# Variants of a minibinder against a response regulator

The target is a response regulator.

Target sequence: MTHAQNHTILLAEDDRSAREVTALVLEAEGYHVITTSNGTRALNILLQDATIGLLVSDIHMPGGIDGIELAQRVQMNRQIRIMLISADPRGSFAYFPENVTFLSKPYDRRALLGAVGGLLHGALM

Starting binder sequence: QFYAWYPELRREAKKSKELRERFLEVYDAYGFLPDEEERRRRLLEEVQKVYEEVLAAMKARGEQ

In silico complex, binder last:
């Protein structure tokens, strides 16, 4: 069995242009990418699709649950790798879930792909 | 809106390494601008330019 053949990422991002370009970058790297603009929809997708190995989500998403709540709820149900993204400092959040990677905005393509690659090819927490 | 033409663009990007590289250039140039409003605006504009170029190329080949 090879661990590198197919990795599926759920991308939760409310900004359409950022969502679409980010998905294309990840697809160009060889990942399968499922996108959503809403944290509540992201949760439903994750609960129904066990093939997803990485959640990449903004913390601040209007119209549903935010990314921190999404991460908490997902972790209650399954072991999954999670990356949360924000322009706000990590220390500014009253609560930040354990075993979740934080990526600060602004970042570049190298930082994004390096973090994603590290999560999908690194040791489980 | 991007999703109105996105499926056509994705199909062409699957056929063309050059088109994928053009999208990556847009992302590298504008996807990481510090100002979120400017970043969104520049990405929207530049992705639309790529889409319009694809449509023009399709029309030149008679694919209307």
């Amino acid at each position: 069995m090879t661990h590198a053949q197919n990795h599926t990422i759920l991308l939760a991002e409310d900004d359409r242009s950022a969502r679409e370009v980010t998905a294309l970058v990840l697809e160009a790297e060889g990942y399968h990418v499922i996108t959503t603009s809403n944290g509540t929809r992201a949760l439903n997708i994750l609960l129904q699709d066990a093939t997803i190995g990485l959640l990449v989500s903004d913390i601040h998403m209007p119209g549903g649950i935010d990314g921190i709540e999404l991460a908490q709820r997902v972790q209650m149900n399954r072991q999954i790798r999670i990356m949360l993204i924000s322009a706000d400092p990590r220390g500014s959040f009253a609560y930040f879930p354990e075993n979740v990677t934080f990526l600060s905005k602004p970042y570049d393509r190298r930082a994004l792909l390096g973090a994603v690659g590290g999560l999908l090819h690194g040791a489980l927490m | 809106q991007f999703y109105a033409w996105y499926p056509e663009l994705r199909r062409e990007a699957k056929k063309s390494k050059e088109l994928r590289e053009r999208f990556l250039e847009v992302y590298d140039a504008y996807g990481f601008l510090p100002d979120e409003e400017e970043r969104r605006r520049r990405l929207l504009e530049e992705v639309q330019k790529v889409y319009e170029e694809v449509l023009a190329a399709m029309k030149a080949r008679g694919e209307q």

All structures here are modelled, and every effect on binding is a prediction drawn from them rather than a measurement.

## D28E

Might the D28E variant be expected to bind more poorly than the starting design?

Yes, poorer binding is expected. Binder D28, in helix 2, lies against target R109 and forms a salt bridge with it. Glutamate keeps the charge, yet the variant cannot be docked reliably, which suggests that side-chain length matters too. The starting design remains the current lead.

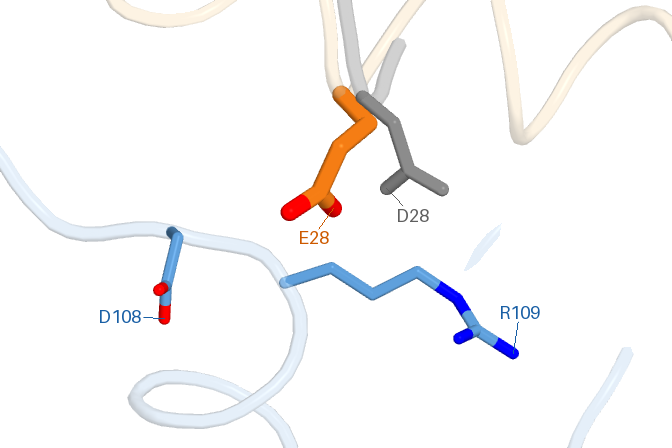
D28E near target D108 and R109, with the old side chain gray, the new one orange and target residues blue. Dashes in these pictures mark polar contacts in a single prediction; only those that persist from model to model count as bonds in the text.

## F2W and D28L

Is predicted binding increased, decreased or unchanged by F2W with D28L?

Decreased. Binder loop residue F2 has no lasting target contact to lose, whereas leucine at 28 cannot form the salt bridge to target R109. That loss is a plausible cause, but the mutations come together and the modelled placement is uncertain.

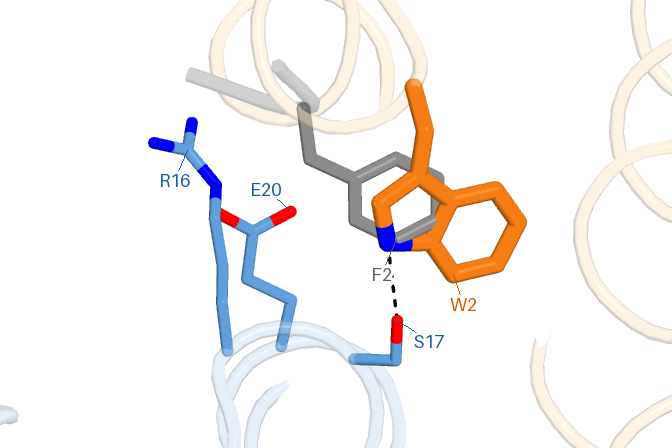
F2W with target R16, S17 and E20.

## F2D and D35Q

How would you characterise the impact of F2D and D35Q on the bound state?

It is predicted to be greatly stabilised. Binder position 2 still makes no steady contact, while loop position 35, previously free, now grazes target A87, K105 and P106. The binder shifts, bringing its L9, F23 and F32 against target L24, V25 and P106 respectively, and moving its E36 away from the like-charged target D15. The gain may come from this repositioning, though neither mutation can be credited alone. This variant becomes the current lead.

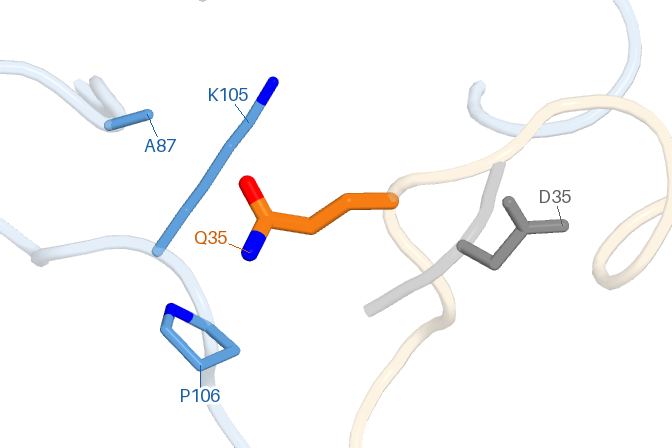
D35Q with target A87, K105 and P106, the old binder overlaid on the new pose.

## F23S, L24D and Q35T

Relative to the current lead, is the variant with F23S, L24D and Q35T a tighter or a looser binder?

Much looser, by prediction. In helix 2, binder F23 covers target L24 and V25, and binder L24 meets target A28 and R109. Serine and aspartate probably strip away this nonpolar cover, while threonine shortens binder residue 35. No dependable bound arrangement emerges.

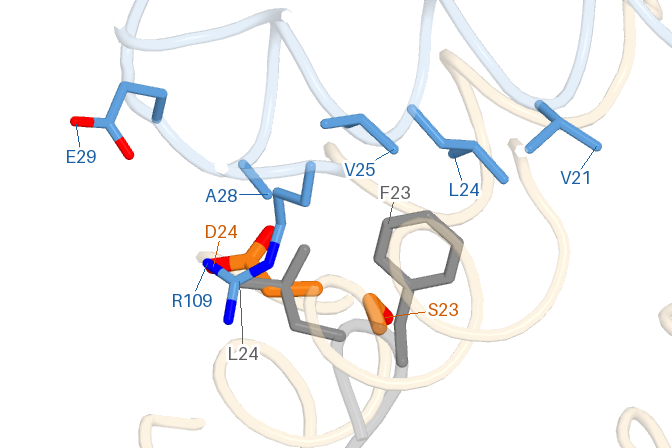
F23S and L24D overlaid on the earlier pose, with target V21, L24, V25, A28, E29 and R109.

## Q35I

Does the Q35I variant lose affinity for the target?

Yes, a large loss is predicted. Isoleucine presses against target K105, replacing glutamine's light touch on target A87, K105 and P106. Elsewhere, binder Y3 leaves target R16 and binder Y6 loses its hydrogen bond to the target E20 backbone, although binder R10 gains a salt bridge to that glutamate. A branched, nonpolar residue may suit this loop poorly.

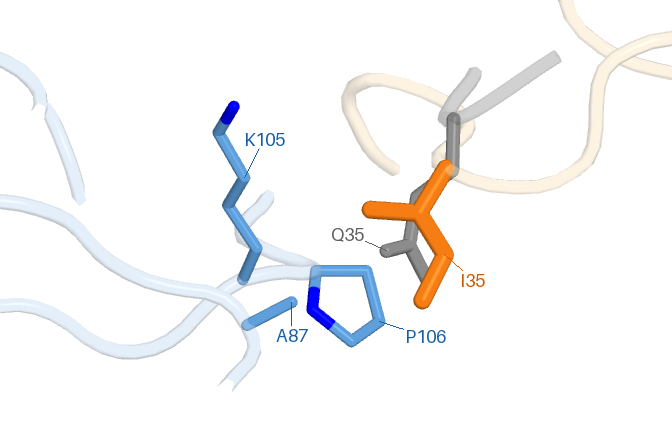
Q35I beside target A87, K105 and P106.

## F23Y

What is the verdict on F23Y: tighter, looser or the same binding?

Looser, in the model. Binder F23 contacts target L24 and V25, but tyrosine keeps only the former. The binder shifts, and its Y6 and L9 come off target L24. The added hydroxyl is probably awkward on this nonpolar patch.

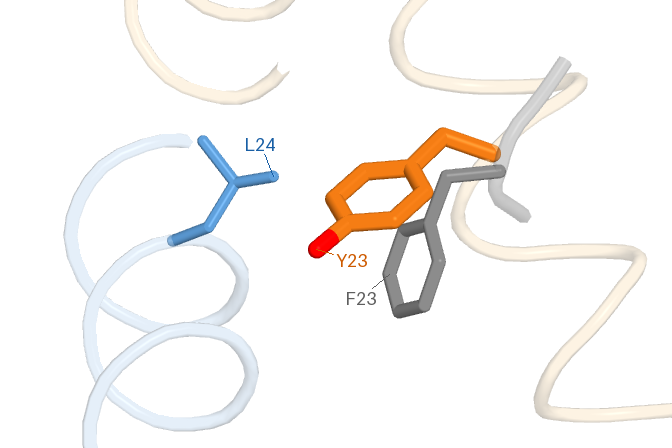
F23Y with target L24, the old binder overlaid on the new pose.

## L33K and L44H

Might the variant with L33K and L44H be expected to bind more poorly?

Yes, weaker binding is expected. Binder loop residue L33 rests on target V21 and Y107 and shares a backbone hydrogen bond with the latter; lysine meets only target P106. In helix 3, binder L44 spans target S17, E20 and V21, while histidine keeps only S17. Both polar replacements abandon target V21, a likely source of the loss.

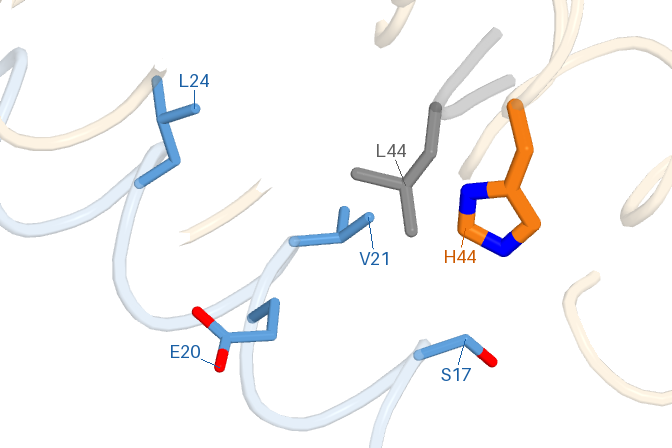
L44H with target S17, E20, V21 and L24.

## L24I and Y27R

Do L24I and Y27R leave predicted binding increased, decreased or unchanged?

Sharply decreased. Binder Y27 lies across target V21, V25 and R109, and binder L24 also touches that arginine. The variant has no trustworthy placement. Swapping an aromatic ring for a positive charge beside target R109 could explain this, though L24I may contribute.

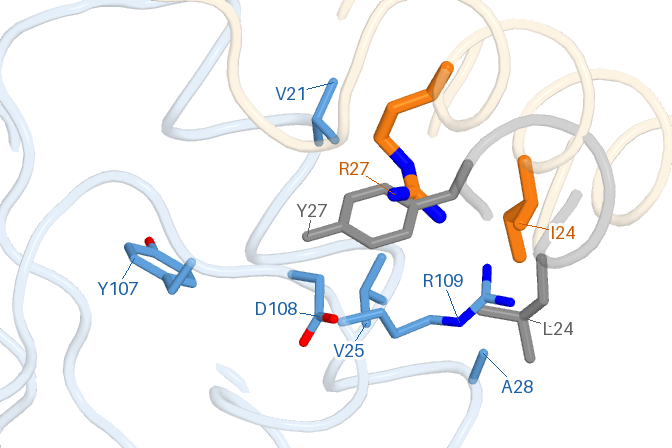
Y27R and L24I with target V21, V25, A28, Y107, D108 and R109.

## Y6V and R10Y

What impact do Y6V and R10Y have on the bound state?

It is strongly destabilised in the prediction. In helix 1, binder Y6 contacts target E20 and L24, and binder R10 forms a salt bridge with target E27. Valine has less reach and tyrosine has no positive charge, so both anchors may suffer. The model cannot place this variant with confidence.

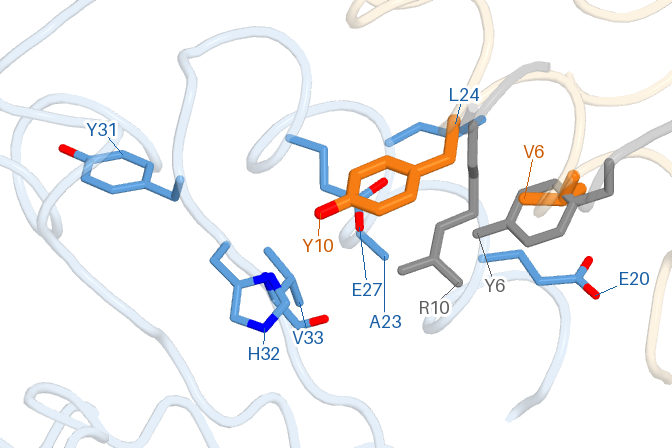
R10Y and Y6V overlaid on the earlier pose, with target residues including E20, L24 and E27.

## F23E, F32L and L43G

Compared with the current lead, do F23E, F32L and L43G give a tighter or a looser binder?

A far looser one is predicted. Binder F23 sits on target L24 and V25, binder F32 on target P106 through D108, and binder L43 on target V21. With no reliable structure, the cause is uncertain, but burying a charge is generally costly, and glycine can weaken helix 3.

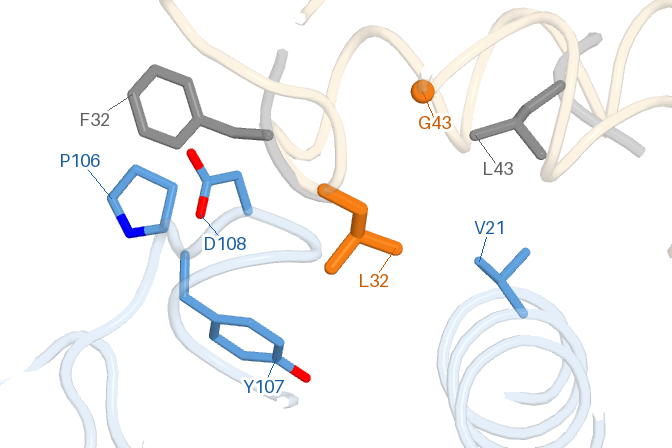
F32L and L43G with target V21, P106, Y107 and D108.

## Y6N and L44T

Does the variant with Y6N and L44T lose affinity?

Yes, computed affinity falls steeply. Binder Y6 and L44 together cover target S17, E20, V21 and L24, and neither smaller, polar replacement holds a steady contact. The binder moves, and its L9 and F23 lose target L24 and V25 respectively. This target helix appears to need nonpolar cover.

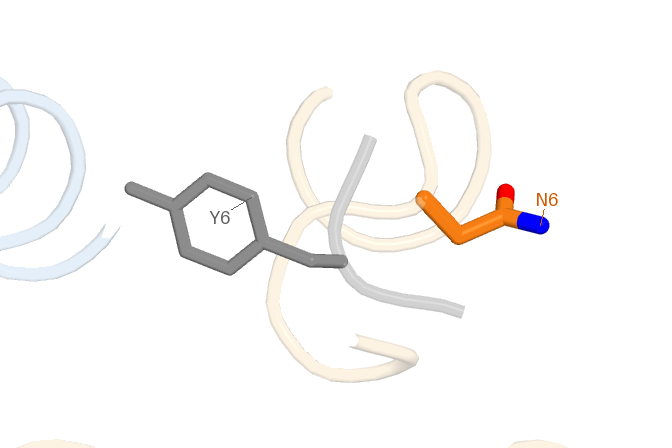
Y6N, the old binder overlaid on the new pose, with no target residue near enough to draw.

## E37T

Is the verdict on E37T tighter, looser or the same binding?

Looser binding is predicted. Binder E37, in helix 3, sits near the like-charged target D15, and threonine removes that pairing without adding a contact. This local change does not explain the result. Farther off, binder Y6 loses its hydrogen bond to target E20, and binder F32 leaves target D108.

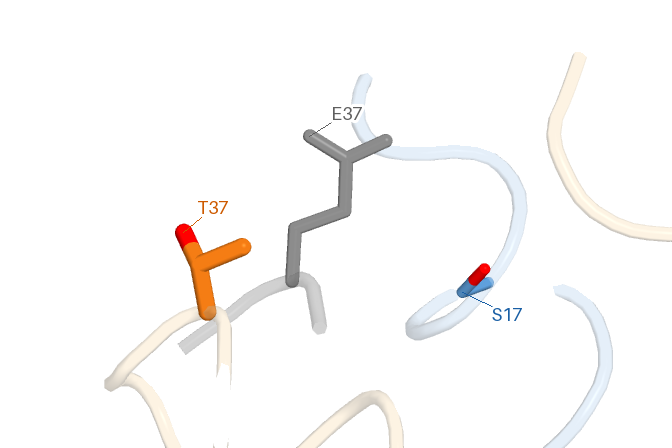
E37T with target S17.

## Y6L

Might the Y6L variant be expected to bind more poorly?

No, it is expected to bind better. Leucine gives up tyrosine's hydrogen bond to the target E20 backbone and its contact with target L24, settling on target S17 and E20. Binder P7 now meets target E20, and binder D2 gains a backbone hydrogen bond with target R16. A more compact nonpolar side chain may let helix 1 seat better. Y6L joins the current lead.

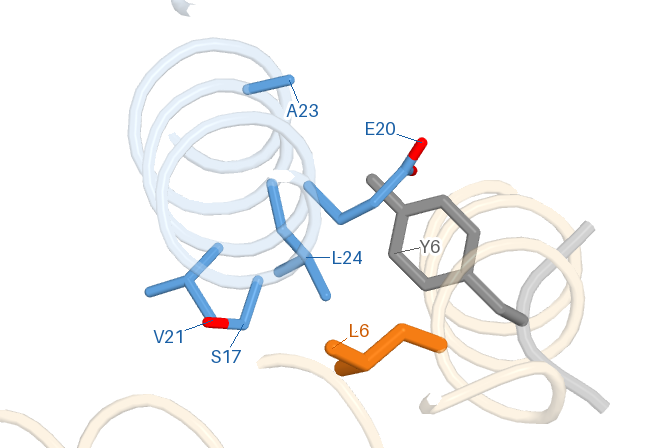
Y6L with target S17, E20, V21, A23 and L24.

## Y3G and R10E

Would you classify binding with Y3G and R10E as increased, decreased or unchanged?

Greatly decreased, by prediction. In the current lead, binder R10 forms salt bridges with target E20 and E27 and a hydrogen bond to the target V33 backbone. Glutamate loses these and puts a negative charge beside target E27. Charge reversal is the likelier cause, though Y3G also removes a binder loop contact with target S17.

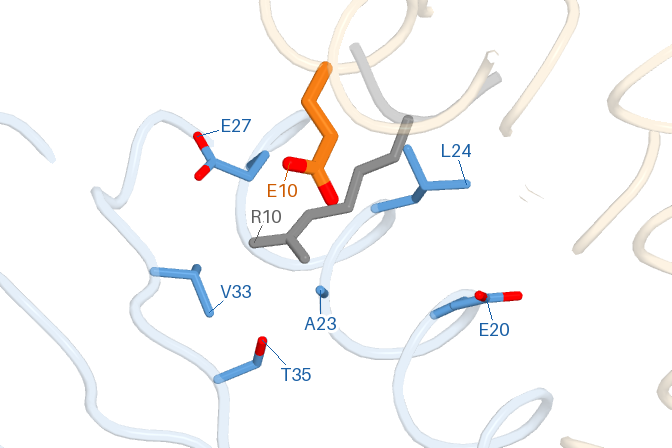
R10E with target E20, A23, L24, E27, V33 and T35.

## L9F, R10K and A13T

How do L9F, R10K and A13T affect the bound state?

The modelled complex is heavily destabilised. Lysine keeps only the salt bridge to target E27 out of arginine's wider network. Binder F9 reaches target A28 as well as L24, while binder T13 loses alanine's contact with target L24. Charge alone may be insufficient at position 10, although the bulkier neighbours could also displace helix 1.

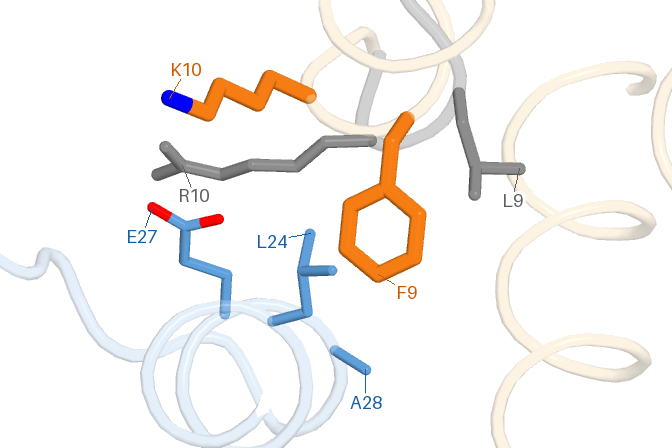
R10K and L9F with target L24, E27 and A28, the old binder overlaid on the new pose.

## L9V, F32G and L43F

Relative to the current lead, is the variant with L9V, F32G and L43F tighter or looser?

Tighter, according to the model. Binder L43 has no steady contact in the current lead, but phenylalanine reaches target V21. Binder V9 only brushes target L24, and binder G32 gives up target P106, which binder Q35 now rests against. The new packing may outweigh the trimmed contacts, though no mutation is tested alone. All three enter the current lead.

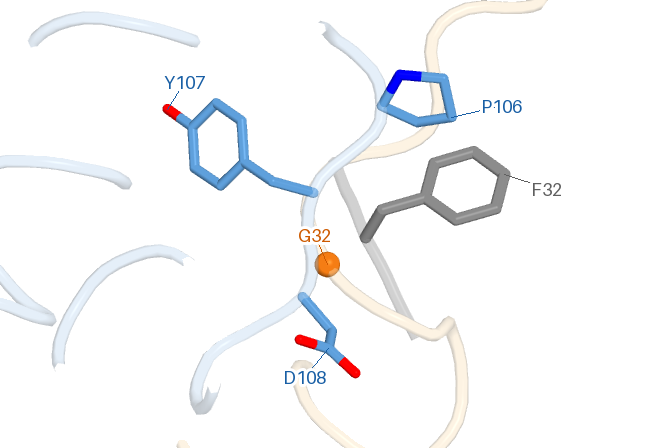
F32G with target P106, Y107 and D108.

## D2N, L33F and A57E

Does the variant with D2N, L33F and A57E lose affinity?

No, predicted affinity is roughly preserved. Binder F33 adds target S17 to leucine's contacts with target A18 and V21, but binder R40 loses its hydrogen bond to that serine. Binder N2 only skims target R16, and binder position 57, in helix 3, stays off the interface. Gains and losses may cancel, and the mutations are not kept.

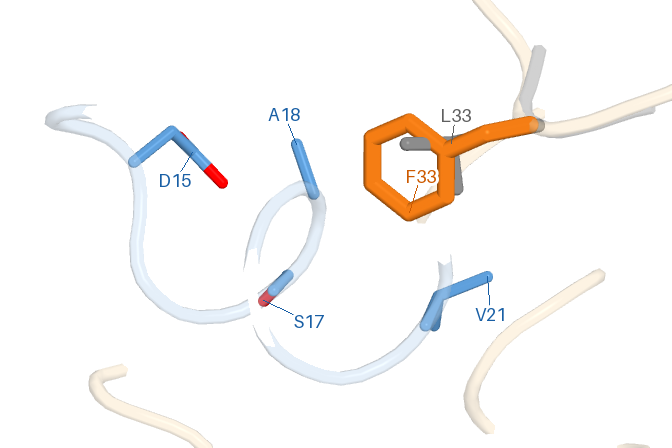
L33F with target D15, S17, A18 and V21.

## D2N

What is the verdict on D2N alone: tighter, looser or the same?

About the same, as computed. The backbone hydrogen bond between binder D2 and target R16 fades to a glancing contact, which suggests that it contributes little. The current lead keeps D2.

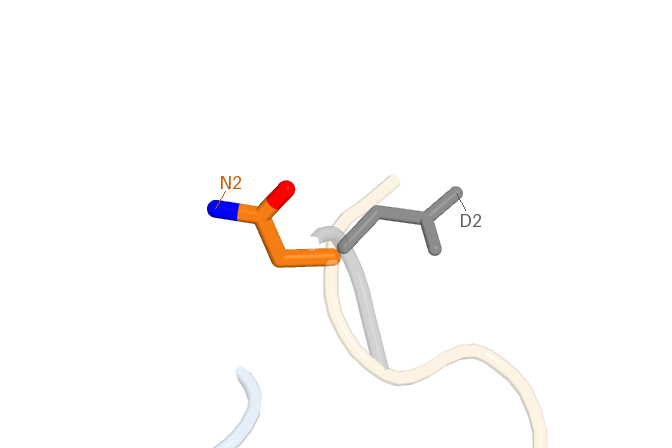
D2N, with no target residue near enough to draw.

## K14G and D28W

Might the variant with K14G and D28W be expected to bind more poorly?

Yes, much poorer binding is expected. Glycine in helix 1 removes the salt bridge from binder K14 to target E27. Tryptophan trades the salt bridge to target R109 for packing on target D108, R109 and L112, while binder L24 and Y27 both lose that arginine. The extra surface apparently cannot make up for these losses.

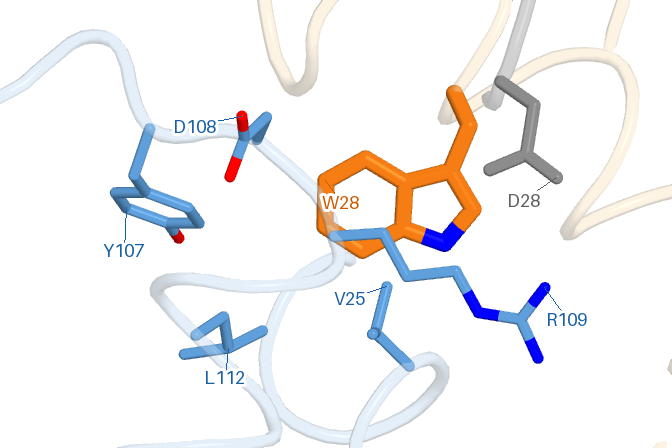
D28W with target V25, Y107, D108, R109 and L112.

## What does this target want from a binder?

The best design carries F2D, Y6L, L9V, F32G, D35Q and L43F, and is predicted to bind far better than the start, with a confidently modelled interface.

Its sequence: QDYAWLPEVRREAKKSKELRERFLEVYDAYGGLPQEEERRRRFLEEVQKVYEEVLAAMKARGEQ

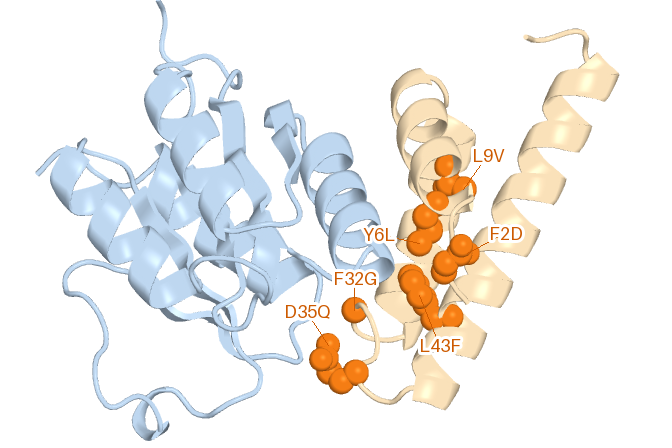
The final complex, with the target pale blue, the binder pale orange and side chains that differ from the start as orange spheres.

The predictions favor nonpolar cover over target V21, L24 and V25, supplied mainly by binder F23, Y27, L33 and F43. Beside this patch, binder L6 and L44 rest on target S17. Single mutations support leucine over tyrosine at binder position 6, phenylalanine over tyrosine at 23, and glutamine over isoleucine at 35, next to target K105 and P106.

Around that centre, they favor complementary charges of the right shape. Binder R10 pairs with target E20 and E27, binder K14 with target E27, and binder R40 with target D15. Binder D28 pairs with target R109, and even glutamate fares worse there. Binder position 2 accepts either aspartate or asparagine.

The predictions argue against putting charged or small polar residues on the nonpolar patch, replacing binder R10, or exchanging salt bridges for bulk, although much of that evidence comes from combined mutations.